# A nanobody against arsenate reductase

The target is bacterial arsenate reductase: MYTIYGIKNCSTMKKAFTWLESEGLAYTFVDYAKQKPSLEDLQRWQAGFGELPVNKAGTTFRKFKEAYEAASAEEQAQLLIANPSALKRPILEGPGLLLKSFKAEEWAHHLIKS

The starting nanobody, numbered sequentially along its chain, is: QVQLVESGGGLVQPGGSLRLSCVDSRSFFSRSLKNWYRQAPGKERELVAALFTSGRAVYADSVKGRFTISRDNAKNTVYLQMRDLKPEDTAVYYCNLVPPYSTVQDPWGQGTQVTVSS

Here is the predicted structure of the unmutated complex.
Amino acid sequence: MYTIYGIKNCSTMKKAFTWLESEGLAYTFVDYAKQKPSLEDLQRWQAGFGELPVNKAGTTFRKFKEAYEAASAEEQAQLLIANPSALKRPILEGPGLLLKSFKAEEWAHHLIKS
Amino acid sequence: QVQLVESGGGLVQPGGSLRLSCVDSRSFFSRSLKNWYRQAPGKERELVAALFTSGRAVYADSVKGRFTISRDNAKNTVYLQMRDLKPEDTAVYYCNLVPPYSTVQDPWGQGTQVTVSS
């Protein structure tokens, strides 16, 4: 069972859903717009990725970039919880698996090969 | 039913001051990140200030040195002290509390209008 996190009305998310379904992979979707991640979620993702999964290139991040850069690491996670549109999407999580951004070849390598 | 209630907005001349208040009686008030956002007509809502439980605050560059966020945990109230107001500060101001655990996304309150005009 996989959990995919993101914002439903996003073309990249639609591609990820379609790919998972076409591969017959079961998943639960967590919509950031309806349910904010917890600090524990952000800490787990930071540990797994080696960094917080922030989309620094996006327009949402630019609106609070200065506040974010002035914040400590834990405070940065809290700001991302408050501004979840700045999180990278999708995030895919499963047993022994944590991926960010949809890339079909990368996801196939991790989800199909084993 | 619990709702955030913003107040303290109004019409003010450039260079003037206002103090906004936000009351939220929910039990997690003291443990939440406290935020002020604003939304000008035709623009997206933007973060203005955030106050961490430690008492440390961060601000948007456009308001640094002019705005101060603070709280009174006993009154379940967040404040935004605005000084040296400029026409570009004209917006509806919203407060928002974010606990450290996963919650349903809060609906925004009605906000409080700040208009800076001669």
């Amino acid at each position: 069972m996989y959990t995919i996190y993101g914002i439903k009305n996003c073309s990249t998310m639609k591609k990820a859903f379609t790919w998972l379904e076409s591969e017959g992979l079961a998943y639960t979707f967590v919509d950031y717009a309806k349910q904010k991640p917890s600090l524990e979620d952000l800490q787990r993702w930071q540990a797994g990725f080696g960094e917080l999964p922030v989309n620094k290139a996006g327009t949402t991040f630019r609106k609070f970039k200065e506040a974010y850069e002035a914040a400590s690491a834990e405070e940065q996670a809290q700001l991302l919880i408050a501004n979840p549109s700045a999180l990278k999407r999708p995030i895919l999580e499963g047993p022994g698996l944590l991926l960010k951004s949809f890339k079909a070849e990368e996801w196939a390598h991790h989800l199909i090969k084993s | 039913q619990v709702q955030l209630v913003e107040s303290g907005g109004g019409l003010v001349q450039p260079g003037g001051s206002l103090r906004l208040s936000c009351v939220d009686s929910r039990s997690f008030f003291s443990r939440s990140l406290k935020n002020w956002y604003r939304q000008a007509p035709g623009k997206e809502r933007e973060l203005v200030a955030a106050l961490f439980t430690s008492g440390r605050a961060v601000y948007a560059d456009s308001v640094k040195g002019r705005f101060t966020i603070s709280r009174d945990n006993a009154k379940n109230t967040v404040y935004l002290q605005m000084r040296d107001l400029k026409p570009e500060d004209t917006a509806v101001y919203y407060c928002n509390l974010v606990p450290p655990y996963s919650t349903v996304q809060d609906p925004w309150g009605q906000g409080t209008q700040v208009t800076v005009s001669s």

Every structure and every effect on binding described here comes from computation, not from experiment.

## CDR3 and CDR2

We begin with two CDR3 substitutions, asparagine 96 to glycine and tyrosine 101 to valine. The original residues only graze the target, at Lys36 and Ser38 respectively. The mutant is predicted to bind far worse, with no reliable binding pose. Such faint contacts don't explain the loss, though a glycine at the base of the loop may loosen its shape.

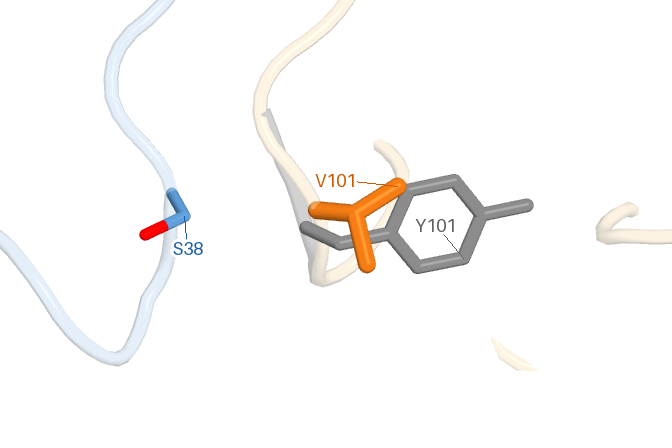
Tyrosine 101 to valine near the target's Ser38, with the old side chain in gray, the new one in orange and target residues in blue. These views use one predicted model apiece and draw its polar contacts as dashes; the description keeps to bonds found in a majority of the models.

Next, arginine 56 to tyrosine comes with asparagine 96 to tyrosine. In CDR2, Arg56 lies against the target's Glu75, forms a salt bridge with it and hydrogen-bonds to the backbone of Ala70, while Asn96 brushes the target's Lys36. Predicted binding is again far worse, and no convincing complex emerges. Tyrosine cannot supply arginine's positive charge, but either substitution could be responsible.

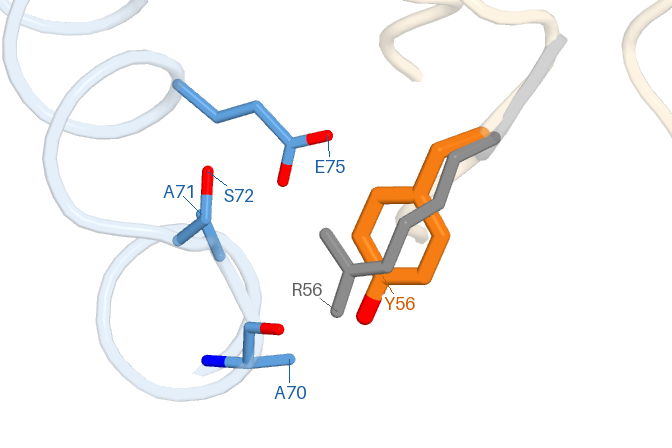
Arginine 56 to tyrosine, laid onto the parent's pose beside the target's Ala70 and Glu75.

Now take valine 58 to leucine with proline 100 to leucine. Val58 rests on the target's Ala67 and Ala70. Pro100 rests on the target's Leu39, and their backbones share a hydrogen bond. This mutant is predicted to bind better and becomes the parent sequence.

The pose shifts. Leu58 touches Ala67, while Leu100 keeps the backbone bond and reaches the target's Gln78. The binder's Thr53 and Ser54 gain hydrogen bonds to Gln78 and Glu75 respectively, although some contacts elsewhere are lost. Longer nonpolar side chains may let both regions settle more snugly.

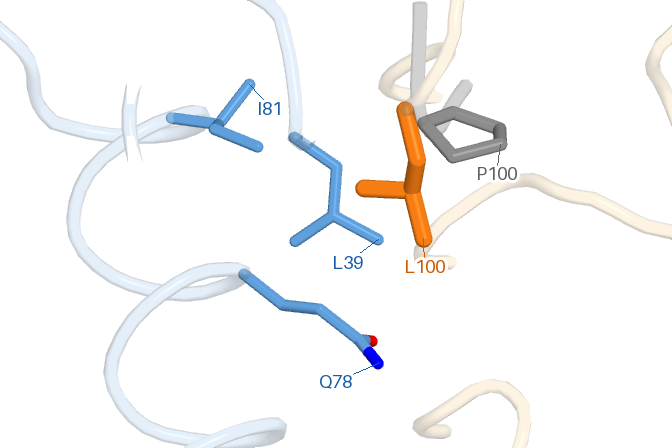
Proline 100 to leucine among the target's Leu39, Gln78 and Ile81.

From this new parent sequence we try serine 54 to threonine and arginine 56 to valine. Both original residues engage the target's Glu75, the serine by a hydrogen bond and the arginine by its salt bridge. The prediction is for far worse binding, without a trustworthy pose. Valine is short and uncharged, so a second mutant lacking Arg56 points toward that charge pair, though neither isolates it.

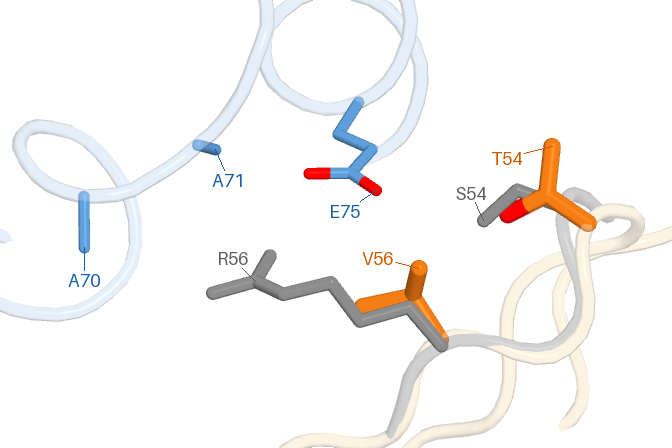
Arginine 56 to valine and serine 54 to threonine, laid onto the parent's pose near the target's Ala70, Ala71 and Glu75.

Consider a single substitution in CDR2, phenylalanine 52 to tryptophan. Phe52 nestles against the target's Glu75, Gln78 and Leu79, along one helix. The mutant is predicted to bind far worse and cannot be placed with confidence. Tryptophan is also aromatic, so the likely trouble is that its larger ring system doesn't fit.

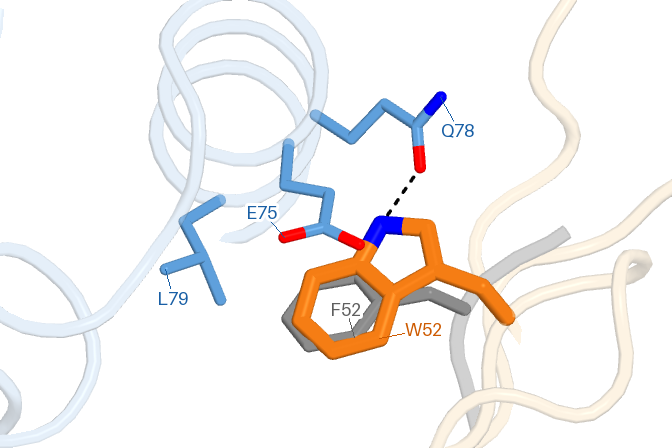
Phenylalanine 52 to tryptophan beside the target's Glu75, Gln78 and Leu79.

In CDR3 we change glutamine 105 to leucine. The glutamine now only skims the target's Ala33 and Lys34. Predicted binding is better, and this mutant takes over as the parent sequence, carrying Leu58, Leu100 and Leu105.

Leu105 lies along the target's Lys34, Gln35 and Lys36. Those residues have polar tips, but their hydrocarbon stems can plausibly support a leucine. Elsewhere, the binder's Leu47 engages the target's Lys63 and Phe64, and its Leu33 regains the target's Leu79, while Ser54 loses its hydrogen bond.

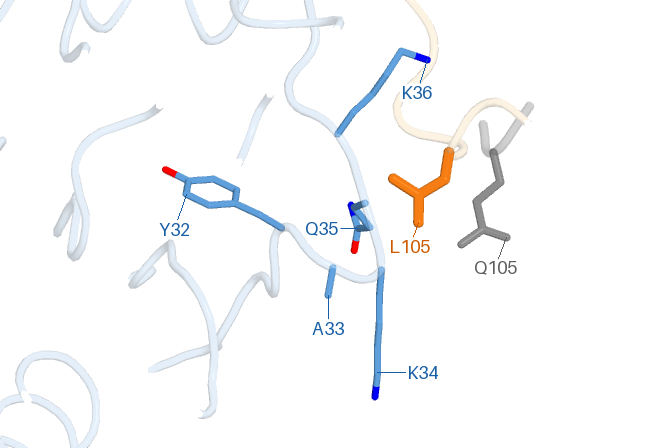
Glutamine 105 to leucine along the target's Lys34, Gln35 and Lys36.

## Contacts with the target's helices

Here we combine threonine 53 to serine with valine 98 to serine. Thr53 hydrogen-bonds to the target's Gln78 through both backbone and side chain. Val98, in CDR3, sits against the target's Lys36, Ile81 and Ala82. The mutant is predicted to bind worse.

Ser53 preserves the hydrogen bonding, but Ser98 touches only Ala82, and the binder's Val104, Leu105 and Asp106 all lose interactions with Lys36. My inference is that a small polar residue at 98 leaves a nonpolar patch underfilled and unsettles the loop.

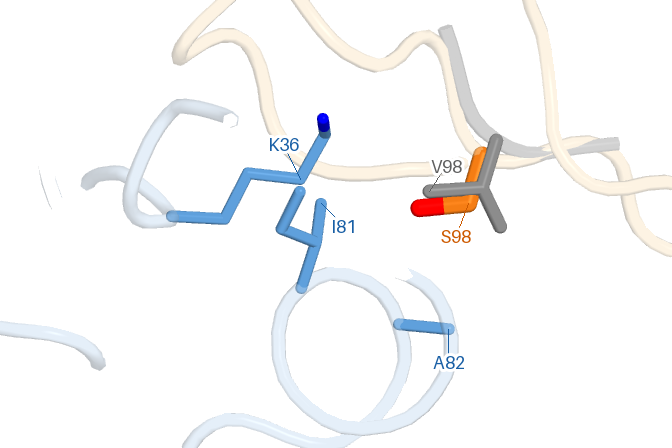
Valine 98 to serine near the target's Lys36, Ile81 and Ala82.

What about returning leucine 58 to valine? In the parent sequence, Leu58 covers the target's Ala67, Ala70 and Ala71. Predicted binding stays about the same, so we keep leucine. Valine still reaches Ala67 and Ala70, apparently enough for this shallow patch. That hints that position 100 drove the earlier joint gain, although the background has since changed.

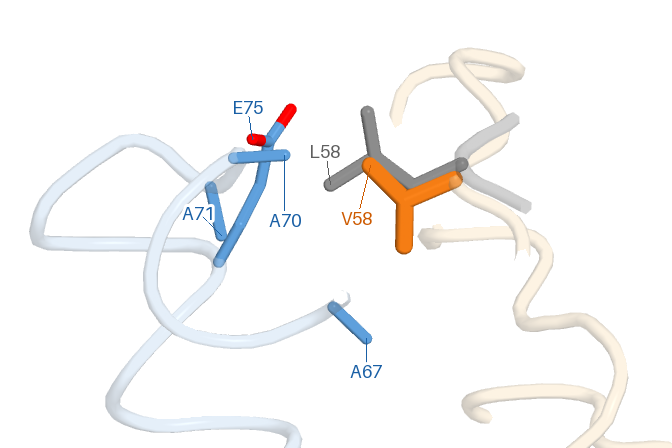
Leucine 58 to valine over the target's Ala67, Ala70 and Ala71.

We then pair phenylalanine 52 to histidine with leucine 58 to arginine. Phe52 contacts the target's Glu75, Gln78 and Leu79, and Leu58 covers the target's alanine patch. The result is far worse predicted binding, with no dependable pose. Histidine is smaller and more polar than phenylalanine, and alanines offer arginine no countercharge, so either could be a poor match.

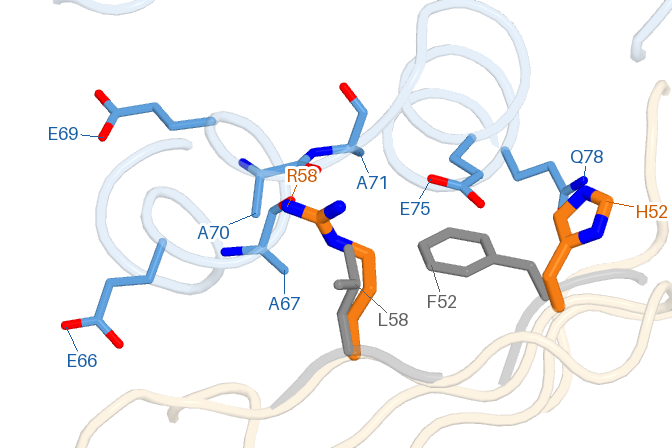
Leucine 58 to arginine and phenylalanine 52 to histidine, laid onto the parent's pose near the target's Ala67, Ala70, Glu75 and Gln78.

Bringing in CDR1, we try leucine 33 to serine with serine 54 to aspartate. Leu33 leans on the target's Gln78 and Leu79, while Ser54 is just within reach of the target's Glu75. This mutant is predicted to bind far worse, and its placement is uncertain. Serine gives up nonpolar surface, and aspartate would put a negative charge near a glutamate. Both may contribute.

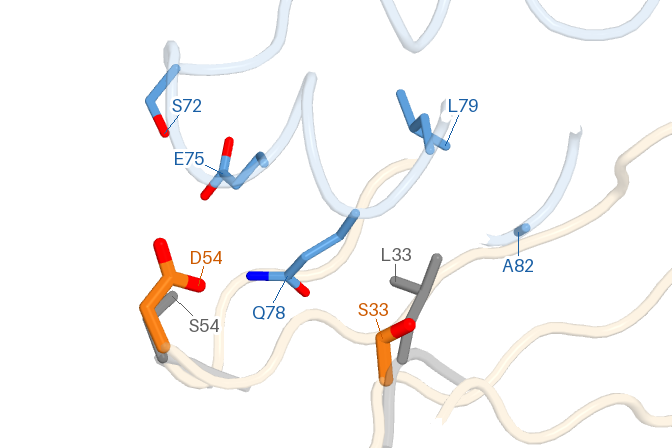
Leucine 33 to serine and serine 54 to aspartate near the target's Glu75, Gln78 and Leu79.

Phenylalanine 52 to glycine removes the ring that lies on the target's Glu75, Gln78 and Leu79. Binding is predicted to be far worse, again without a credible complex. Glycine presumably leaves a gap and a more flexible loop. Together with the tryptophan mutant, this suggests a site with a narrow preference for size and shape.

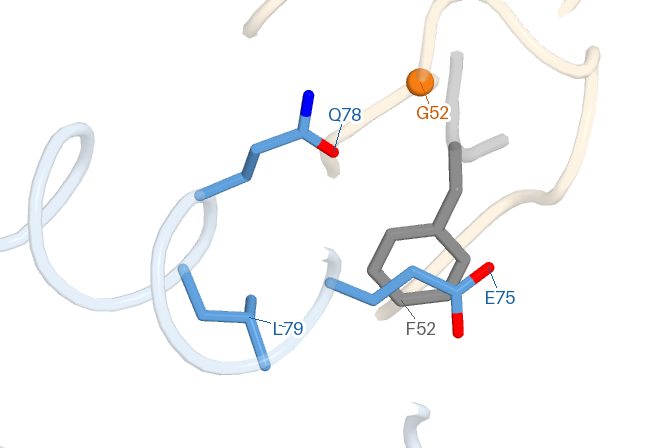
Phenylalanine 52 to glycine beside the target's Glu75, Gln78 and Leu79.

Leucine 33 to serine appears again, now with serine 102 to lysine. Leu33 contacts the target's Gln78 and Leu79, and the backbone of Ser102 hydrogen-bonds to the target's Lys36. The pair is predicted to bind far worse.

In a shifted pose, Ser33 retains only Gln78, and Lys102 merely brushes the target's Ser38. The binder's framework finds new contacts, but Arg56 and Leu58 let go of the target's Ala70. Losing Leu33 is the common thread with the earlier mutant, though a lysine near Lys36 may also be unwelcome.

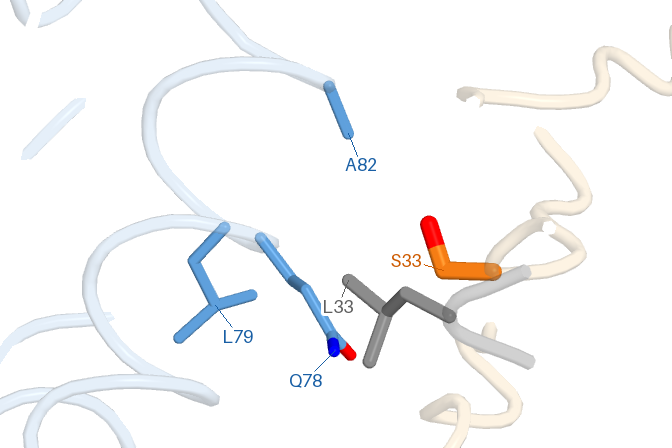
Leucine 33 to serine near the target's Gln78, Leu79 and Ala82.

## CDR3 and its neighbors on the target

Now we try valine 104 to alanine. Val104 hydrogen-bonds to the target's Lys36 through its backbone. Predicted binding is essentially unchanged, and the parent sequence stays. Alanine makes the same bond, so the side chain seems to matter little here.

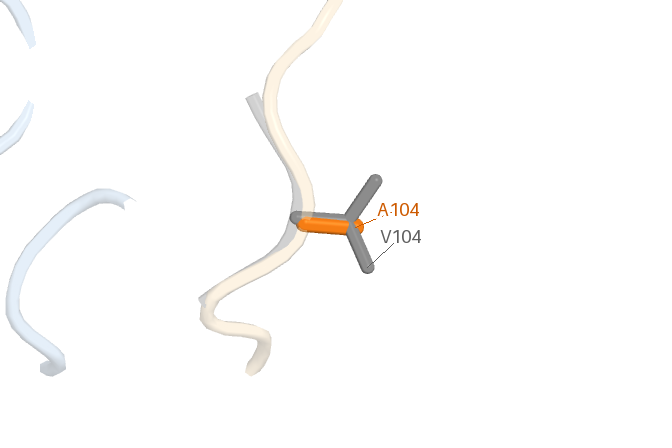
Valine 104 to alanine, with no target residue close enough to be drawn.

Take phenylalanine 52 to proline together with leucine 100 to arginine. Phe52 sits on the target's Glu75, Gln78 and Leu79. Leu100 touches the target's Leu39 and Gln78, with a backbone bond to Leu39. The mutant is predicted to bind far worse.

The pose moves, leaving Pro52 on Glu75 alone. Arg100 forms a salt bridge with the target's Glu74 but abandons Leu39. A new charge pair apparently cannot repay the lost packing and backbone bond, and replacing Phe52 could by itself explain the drop.

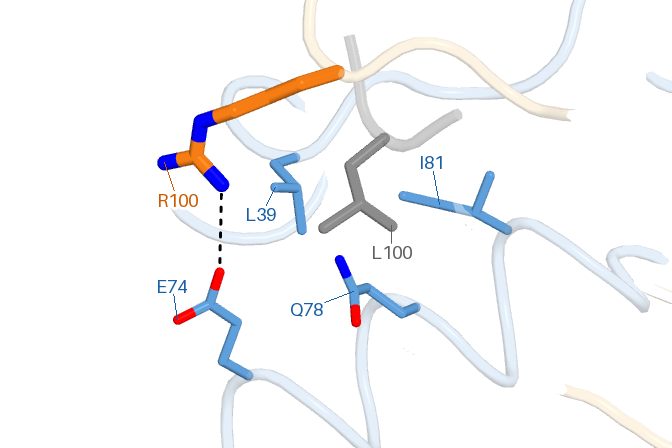
Leucine 100 to arginine near the target's Leu39, Glu74 and Gln78.

Tyrosine 101 to phenylalanine removes the hydroxyl from a residue resting against the target's Leu39 and Glu40. The mutant is predicted to bind about as well, and we retain tyrosine. Phe101 only grazes the target's Ser38, which suggests that the tyrosine's contacts contribute little.

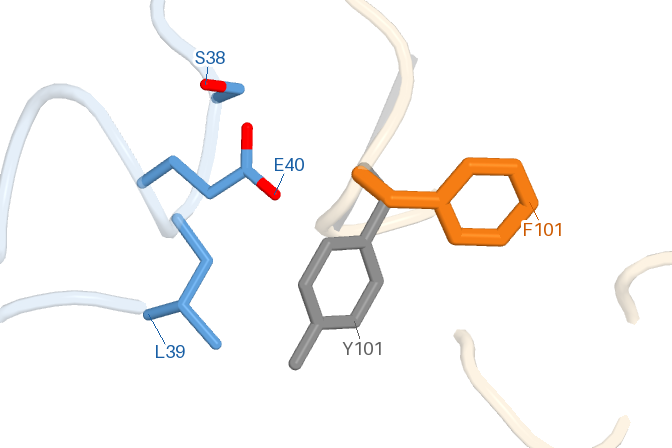
Tyrosine 101 to phenylalanine near the target's Ser38, Leu39 and Glu40.

We turn to threonine 103 to serine with aspartate 106 to glutamine. Thr103 pairs its backbone with that of the target's Lys36, while Asp106 lies against that lysine and forms a salt bridge with it. Predicted binding is worse.

Ser103 keeps the backbone bond, adds a side-chain hydrogen bond and touches the target's Gln35. Gln106 makes no lasting contact, and the binder's Leu47 loses the target's Lys63 and Phe64. The missing negative charge is the likelier cause.

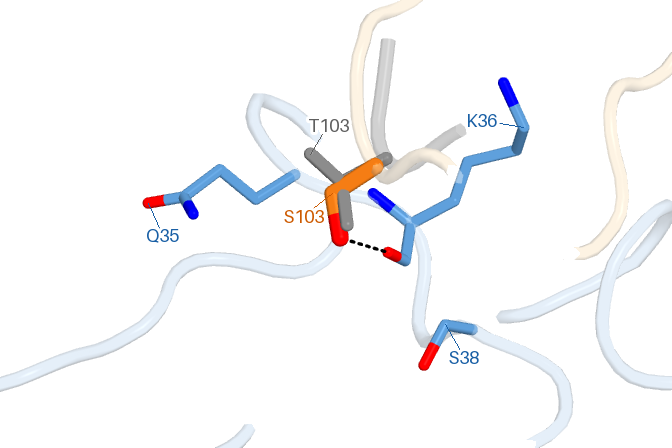
Threonine 103 to serine beside the target's Gln35, Lys36 and Ser38.

At the same positions, we try threonine 103 to alanine and aspartate 106 to leucine, again replacing the residues that hold the target's Lys36 by backbone bond and salt bridge. This mutant, too, is predicted to bind worse.

Ala103 preserves the backbone bond and touches Gln35, but Leu106 finds no stable partner, and Leu47 again loses its contacts. Neither a polar nor a nonpolar neutral residue seems to replace the aspartate, although both mutants also alter position 103.

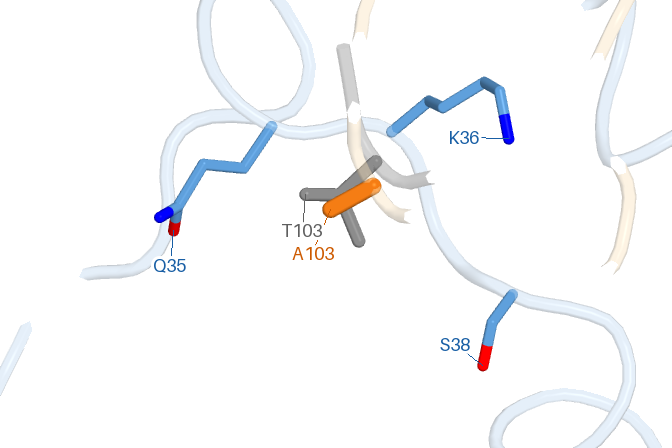
Threonine 103 to alanine beside the target's Gln35, Lys36 and Ser38.

## What this target wants from a binder

The best design carries valine 58 to leucine, proline 100 to leucine and glutamine 105 to leucine. It is predicted to bind far better than the starting nanobody, with moderate confidence in the modelled interface.

Its sequence is: QVQLVESGGGLVQPGGSLRLSCVDSRSFFSRSLKNWYRQAPGKERELVAALFTSGRALYADSVKGRFTISRDNAKNTVYLQMRDLKPEDTAVYYCNLVPLYSTVLDPWGQGTQVTVSS

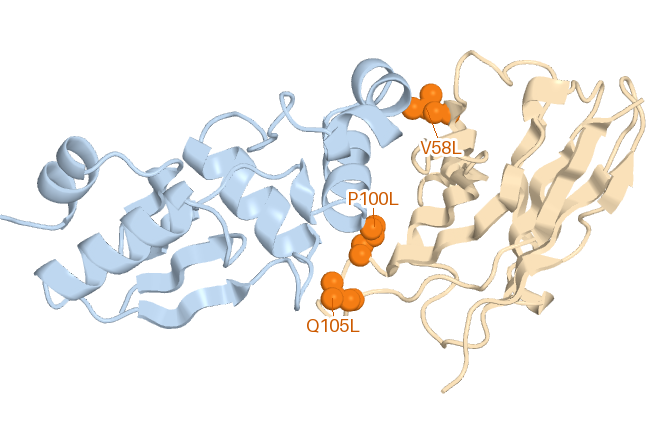
The final complex, with the target in pale blue, the binder in pale orange and the side chains that differ from the start as orange spheres.

On the target's helices, the predictions favor closely fitted nonpolar side chains. The clearest case is the binder's Phe52, against the target's Glu75, Gln78 and Leu79. Evidence from paired substitutions also supports Leu33 beside it, Val98 on the target's Ile81 and Ala82, and Leu100 between the target's Leu39 and Gln78. Either leucine or valine serves at binder position 58, over the target's alanines.

Along the target's Lys34 to Lys36 loop, the predictions favor leucine at binder position 105 and a CDR3 backbone placed to hydrogen-bond with Lys36. They also appear to favor two charge pairs, the binder's Arg56 with the target's Glu75 and the binder's Asp106 with the target's Lys36. Binder positions 101 and 104 tolerate the modest changes tried.

The predictions argue against enlarging or shrinking Phe52 and, less conclusively, against neutralizing those charge pairs, replacing Asn96, or putting polar or charged residues at binder positions 33, 58, 98 and 100.